# Designing a nanobody against a Flavobacteriaceae toxin

The target was a toxin from a Flavobacteriaceae bacterium, possibly one domain of it: MKLKLSQKTLYDLEAIYSYGEDKFGSKQSYEYLKSINEHFKIILENPNIGRNRNEIKIGLHSFPHRSHIIFYRVFKENNRIVSVLHGSRDYVNFLKK

The starting nanobody, numbered sequentially rather than by an antibody scheme: QVQLQESGGGLVQAGGSLRLSCAASGITYFFNEMAWYRQTPGKQRERIAIIDFIGQIEYVDSVKGRFTISRDDAKNTMYLQMNSLIPEDTAVYYCNLTQIRGGRETDFWGRGTQVTVSS

Predicted complex (target, then binder):
Amino acid sequence: MKLKLSQKTLYDLEAIYSYGEDKFGSKQSYEYLKSINEHFKIILENPNIGRNRNEIKIGLHSFPHRSHIIFYRVFKENNRIVSVLHGSRDYVNFLKK
Amino acid sequence: QVQLQESGGGLVQAGGSLRLSCAASGITYFFNEMAWYRQTPGKQRERIAIIDFIGQIEYVDSVKGRFTISRDDAKNTMYLQMNSLIPEDTAVYYCNLTQIRGGRETDFWGRGTQVTVSS
């Protein structure tokens, strides 16, 4: 079983890192990204841990992490992180587009 | 900026073990992968083990079951435990770090460490 990250997810993580670096400094931003990464490992080991989000998009799952929400899909041979969005955003409408 | 330094190479008898270390410094970007490569004279450098930034590991078949890659994030150090060595494992072993930023890959390399397996 492998975990794949979409290009959207890589962009999201880069933006989260840059924002955190600007606001809290490099060390705190790095540690926040490490904590997100640990949750990616949890999802790899237990893909059903997240909430089913079929109301947004069929096959979508979500797993909250502090101020962000990790969105992913479960496939037969692998899992794919689709995006990592701030919980304050209107992510339902964003993800339906 | 990023600097990688391998250690732990040397001469070992067939069937023996070695543990390679790669100390990394100057890492300023989170999204990186680390890998071990090896090269014999006259051949292209071959990637033999990789660990991505989420911790997923892959090996080439020739080392699977004998070599174990690991990473200590607190020390910024990657390791390669090499067991059941055979003369065909003789090579210069290189540490590699690849940064993935904005869809671009940037590679950094160590100077390499010689591993020689005697029969």

All structures and binding effects described here were computed, not measured.

1. The first trial changed threonine 28 to serine and phenylalanine 30 to tryptophan in the binder's CDR1. Thr28 had grazed the target's Tyr17, while Phe30 lay against its Tyr30, Leu33, Lys34 and Asn37. The modelled interaction was essentially unchanged, and the starting design remained the running best. In a shifted pose, Trp30 reached the target's Leu13 and Tyr17 but left Lys34 and Asn37, apparently trading one patch for another.

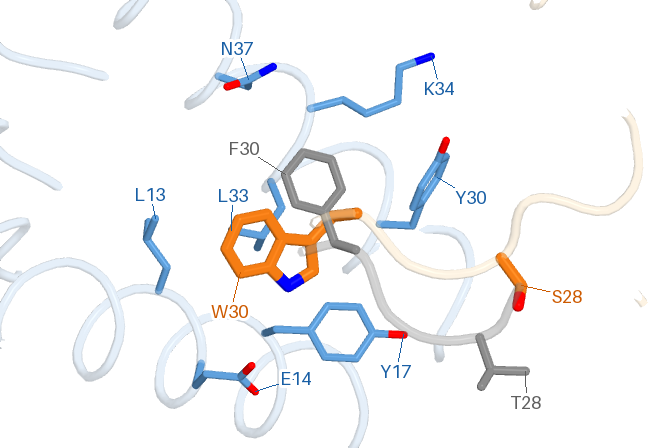
Phenylalanine 30 to tryptophan and threonine 28 to serine near the target's Tyr17, Tyr30 and Leu33, with old side chains gray, new ones orange and target residues blue. Dashes in these pictures mark polar contacts in a single prediction; the text counts only contacts that most of the models share.

2. Phenylalanine 30 to serine was paired with phenylalanine 31 to arginine, whose old ring touched the target's Leu13, Glu14 and Leu33. A large predicted loss followed, and the pair was dropped. The variant could not be placed reliably, perhaps because a charged side chain suited those leucines poorly.

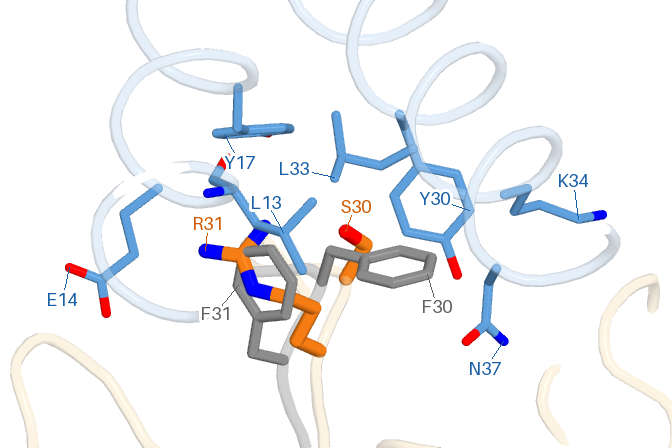
Phenylalanine 30 to serine and phenylalanine 31 to arginine, overlaid on the earlier pose beside the target's Leu13, Glu14 and Leu33.

3. Next came tyrosine 29 to histidine and, in CDR2, phenylalanine 53 to arginine. Tyr29 had hydrogen-bonded to the target's Glu14; Phe53 had covered its Leu5 and Leu10, with a backbone hydrogen bond to Asn37. Predicted binding held about level, so neither was kept. Both new residues made only glancing contact, but the binder's Phe31 picked up the target's Asn37 and Phe40, possibly compensating.

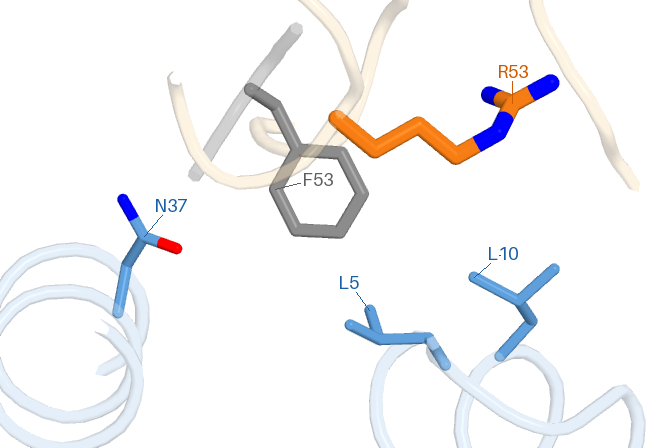
Phenylalanine 53 to arginine beside the target's Leu5, Leu10 and Asn37.

4. Phenylalanine 30 to serine returned, now with glutamate 33 to asparagine. Phe30 had rested on the target helix around Leu33, and Glu33 had no steady contact. The modelled interaction got much stronger, making this the running best. Ser30 hydrogen-bonded to the backbone of the target's Tyr30, and a shift in pose settled the binder's Tyr29 against Tyr17 and Leu33. Asn33 had no steady contact either, though removing a charge may have helped indirectly. The two effects could not be separated.

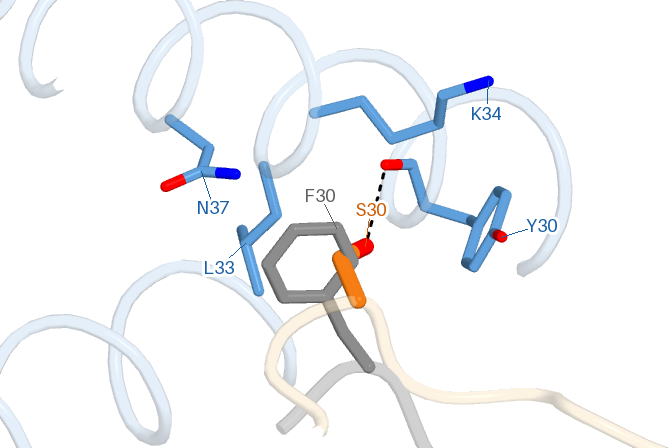
Phenylalanine 30 to serine beside the target's Tyr30, Leu33, Lys34 and Asn37.

5. This trial made serine 30 to threonine and isoleucine 54 to leucine. Ser30 had touched the target's Tyr30 and Leu33, and Ile54 its Leu3, Phe40, Lys41 and Leu44. The result was a predicted gain, and both mutations were carried forward. Thr30 preserved the hydrogen bond and reached Lys34, while Leu54 retained Leu3 and Phe40. The binder's Glu58 lost its salt bridge to the target's Lys2, so the contacts did not readily explain the gain.

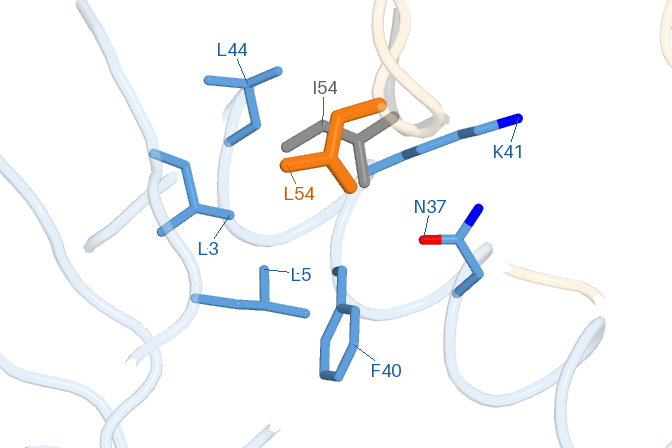
Isoleucine 54 to leucine among the target's Leu3, Phe40, Lys41 and Leu44.

6. Leucine 54 to tyrosine was combined with glycine 103 to leucine in CDR3. Leu54 had sat against the target's Leu3 and Phe40, and Gly103 had skimmed Gln7 and Tyr11. Predicted binding fell sharply, and both were discarded. Tyr54 hydrogen-bonded to the Leu3 backbone but lost Phe40, while Leu103 met Gln7. The ring may have fitted poorly, or the loop may have needed glycine's flexibility.

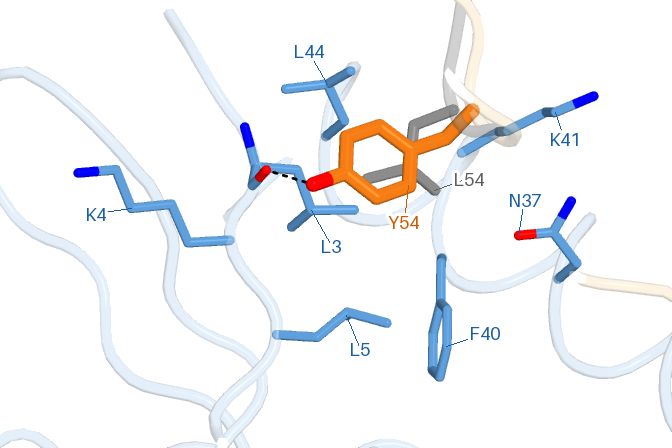
Leucine 54 to tyrosine near the target's Leu3, Leu5, Phe40 and Lys41.

7. Tyrosine 29 to leucine came with glycine 102 to isoleucine. Tyr29 had hydrogen-bonded to the backbone of the target's Glu14 and lain against Tyr17 and Leu33; Gly102 had brushed Gln7, Leu10, Tyr11 and Glu14. The modelled interaction got much weaker, leaving the running best in place. No dependable pose emerged, though a lost aromatic ring and a crowded CDR3 were both plausible causes.

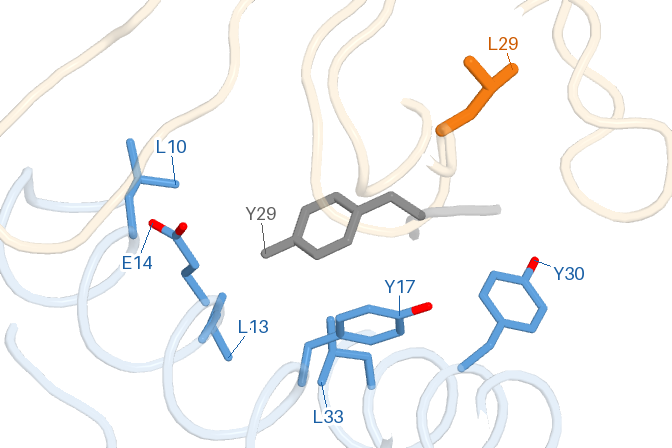
Tyrosine 29 to leucine near the target's Glu14, Tyr17 and Leu33.

8. The mutations here were threonine 30 to lysine and glutamine 56 to glutamate. Thr30 had held the target's Tyr30 backbone, Leu33 and Lys34, while Gln56 hydrogen-bonded to its Leu3 backbone and touched Leu44. The pair was rejected with a large predicted loss. The binder docked differently, Lys30 pairing with the target's Glu21 and Glu56 with Lys41, close to the like-charged Glu38. These salt bridges apparently could not replace the original fit.

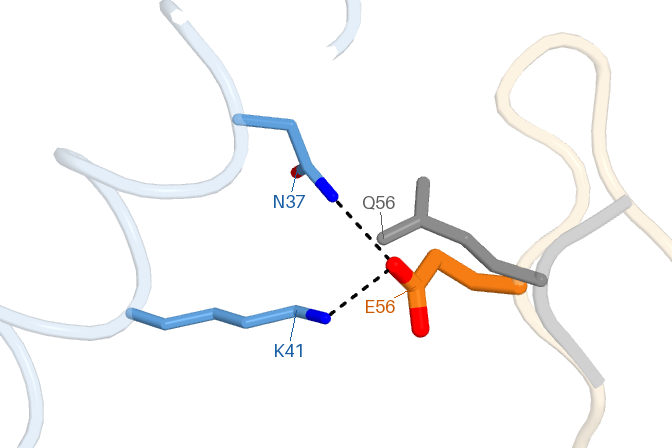
Glutamine 56 to glutamate by the target's Asn37 and Lys41, with the old binder overlaid on the new pose.

9. Glutamine 56 to threonine and glycine 102 to alanine altered the binder's contact with the target's Leu3 and its light touch near Glu14. The modelled interaction weakened greatly, and neither was retained. In a different pose, Thr56 only grazed the target's Asn37, while Ala102 made a backbone hydrogen bond to Glu14. Both replacements of Gln56 had now accompanied a changed pose, suggesting that its bond to the Leu3 strand helped position the binder.

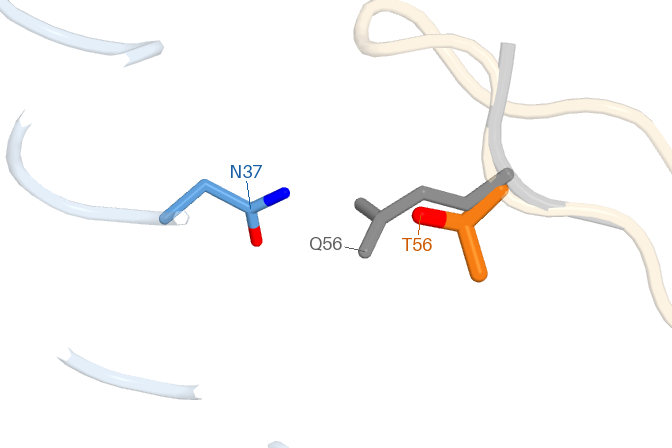
Glutamine 56 to threonine near the target's Asn37, with the old binder overlaid on the new pose.

10. Phenylalanine 53 to serine was tried with glycine 102 to arginine. Phe53 had touched the target's Leu5 and bonded through its backbone to Asn37, and Gly102 had lain lightly by Glu14. This brought a large predicted loss and was set aside. Ser53 kept the backbone bond. Arg102 formed a salt bridge with Glu14 as the binder's Arg104 lost its own, so the added charge may merely have displaced an existing partner.

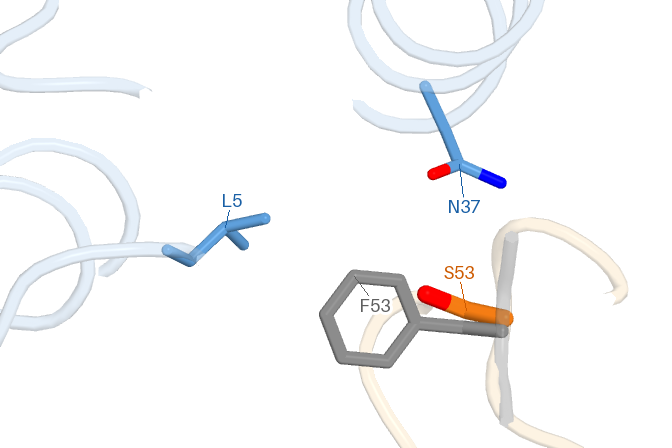
Phenylalanine 53 to serine beside the target's Leu5 and Asn37.

11. Phenylalanine 31 to leucine joined phenylalanine 53 to arginine. Phe31 had nestled among the target's Leu13, Leu33, Asn37 and Phe40, with Phe53 against Leu5. Predicted binding dropped steeply, so the running best stood. Arg53 still reached Leu5 and Asn37, but Leu31 missed Phe40, and the binder's Tyr29 lost its hydrogen bond. Since Arg53 had been tolerated in trial 3, the smaller residue at 31 seemed the likelier cause.

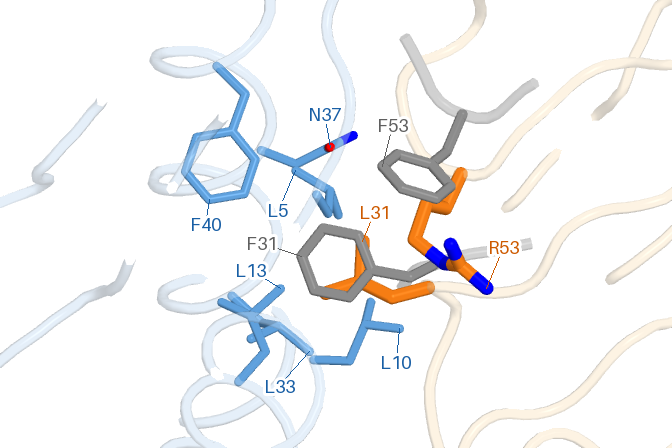
Phenylalanine 31 to leucine and phenylalanine 53 to arginine near the target's Leu5, Leu13, Leu33 and Phe40.

12. Tyrosine 29 to proline and phenylalanine 53 to histidine replaced the rings facing the target's Tyr17 and Leu5, respectively. The modelled interaction was far weaker, and the variant was dropped. His53 kept its predecessor's contacts and added a hydrogen bond to Asn37. Pro29, however, lost Glu14 and Leu33, and the binder's Thr30 left the target's Leu33 and Lys34, as if proline had distorted CDR1.

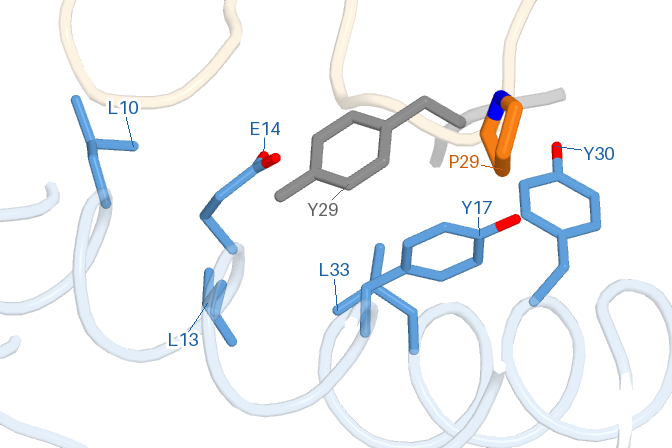
Tyrosine 29 to proline near the target's Glu14, Tyr17, Tyr30 and Leu33.

13. Tyrosine 29 to phenylalanine, at the binder's hydrogen bond to the target's Glu14, was coupled with phenylalanine 53 to leucine, at its contact with Leu5. A large predicted loss ruled the pair out. Phe29 still met Tyr17 and Leu33 but made no hydrogen bond, hinting that the hydroxyl mattered, although Leu53 also lost Leu5.

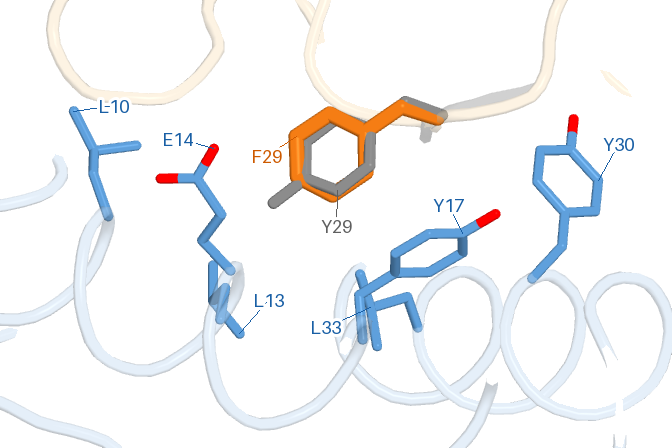
Tyrosine 29 to phenylalanine beside the target's Glu14, Tyr17 and Leu33.

14. Isoleucine 27 to threonine accompanied phenylalanine 31 to glycine. Ile27 had only skimmed the target's Tyr30, whereas Phe31 sat among its Leu13, Leu33 and Phe40. The modelled interaction became much weaker, and both were abandoned. No trustworthy pose was found, probably because glycine left that hydrophobic patch unfilled.

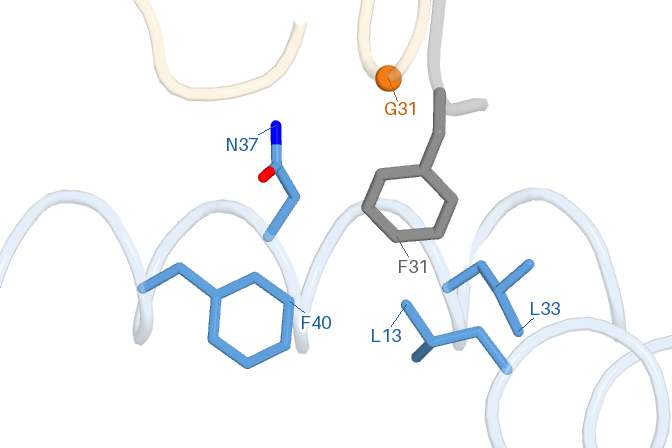
Phenylalanine 31 to glycine, overlaid on the earlier pose among the target's Leu13, Leu33, Asn37 and Phe40.

15. Tyrosine 29 to asparagine and glycine 102 to leucine changed two binder residues bordering the target's Glu14. The predicted loss was large, and the running best was unchanged. As in trial 7, the binder could not be placed with confidence, and either the missing ring or the added bulk could have been responsible.

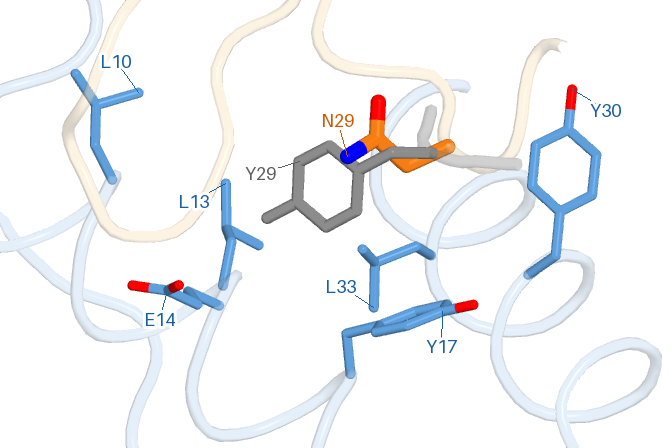
Tyrosine 29 to asparagine, overlaid on the earlier pose near the target's Glu14, Tyr17 and Leu33.

16. Threonine 30 to phenylalanine was paired with phenylalanine 53 to serine. Thr30 had contacted the target's Tyr30, Leu33 and Lys34, and Phe53 its Leu5 and Asn37. The modelled interaction got stronger, and this became the running best. Phe30 gave up the hydrogen bond but spanned the helix from Tyr30 to Asn37. Ser53 kept its backbone bond, the binder's Phe31 took over Leu5, and Glu58 regained the target's Lys2. The smaller serine may have let CDR1 seat better, which would make Arg102 the likelier liability in trial 10.

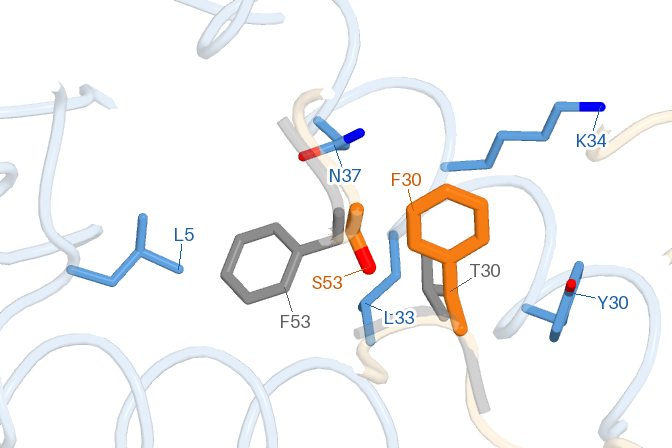
Threonine 30 to phenylalanine and phenylalanine 53 to serine near the target's Leu5, Tyr30, Leu33 and Asn37.

The trial 16 design was the overall best, with a confidently modelled interface and a large predicted gain over the start. With Phe30 restored, its net mutations were glutamate 33 to asparagine, phenylalanine 53 to serine and isoleucine 54 to leucine.

Final sequence: QVQLQESGGGLVQAGGSLRLSCAASGITYFFNNMAWYRQTPGKQRERIAIIDSLGQIEYVDSVKGRFTISRDDAKNTMYLQMNSLIPEDTAVYYCNLTQIRGGRETDFWGRGTQVTVSS

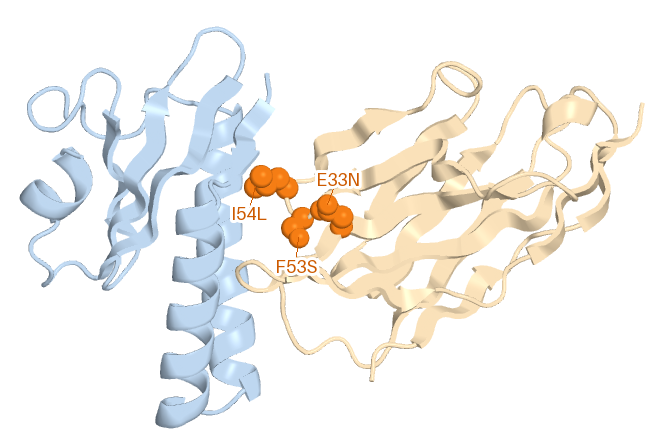
The final complex, with the target pale blue, the binder pale orange and side chains differing from the start as orange spheres.

The predictions favored an aromatic CDR1 against this target's helices: Tyr29 bonded to the target's Glu14 backbone, Phe31 among its Leu5, Leu13, Leu33 and Phe40, and phenylalanine at 30, where serine or threonine also served. Neutral Asn33 was present in every improved design. In CDR2 they favored Leu54 against the target's Phe40, Gln56 on its Leu3 backbone and Glu58 opposite Lys2; position 53 bonded to Asn37 through its backbone and could be small. In CDR3, Ile100 met the target's Leu10 and Arg101 paired with Glu14. Although mutations always came in pairs, the predictions argued against shrinking or charging the binder's Phe31, replacing Tyr29 in the improved pose, altering Gln56, or adding side chains at Gly102 and Gly103.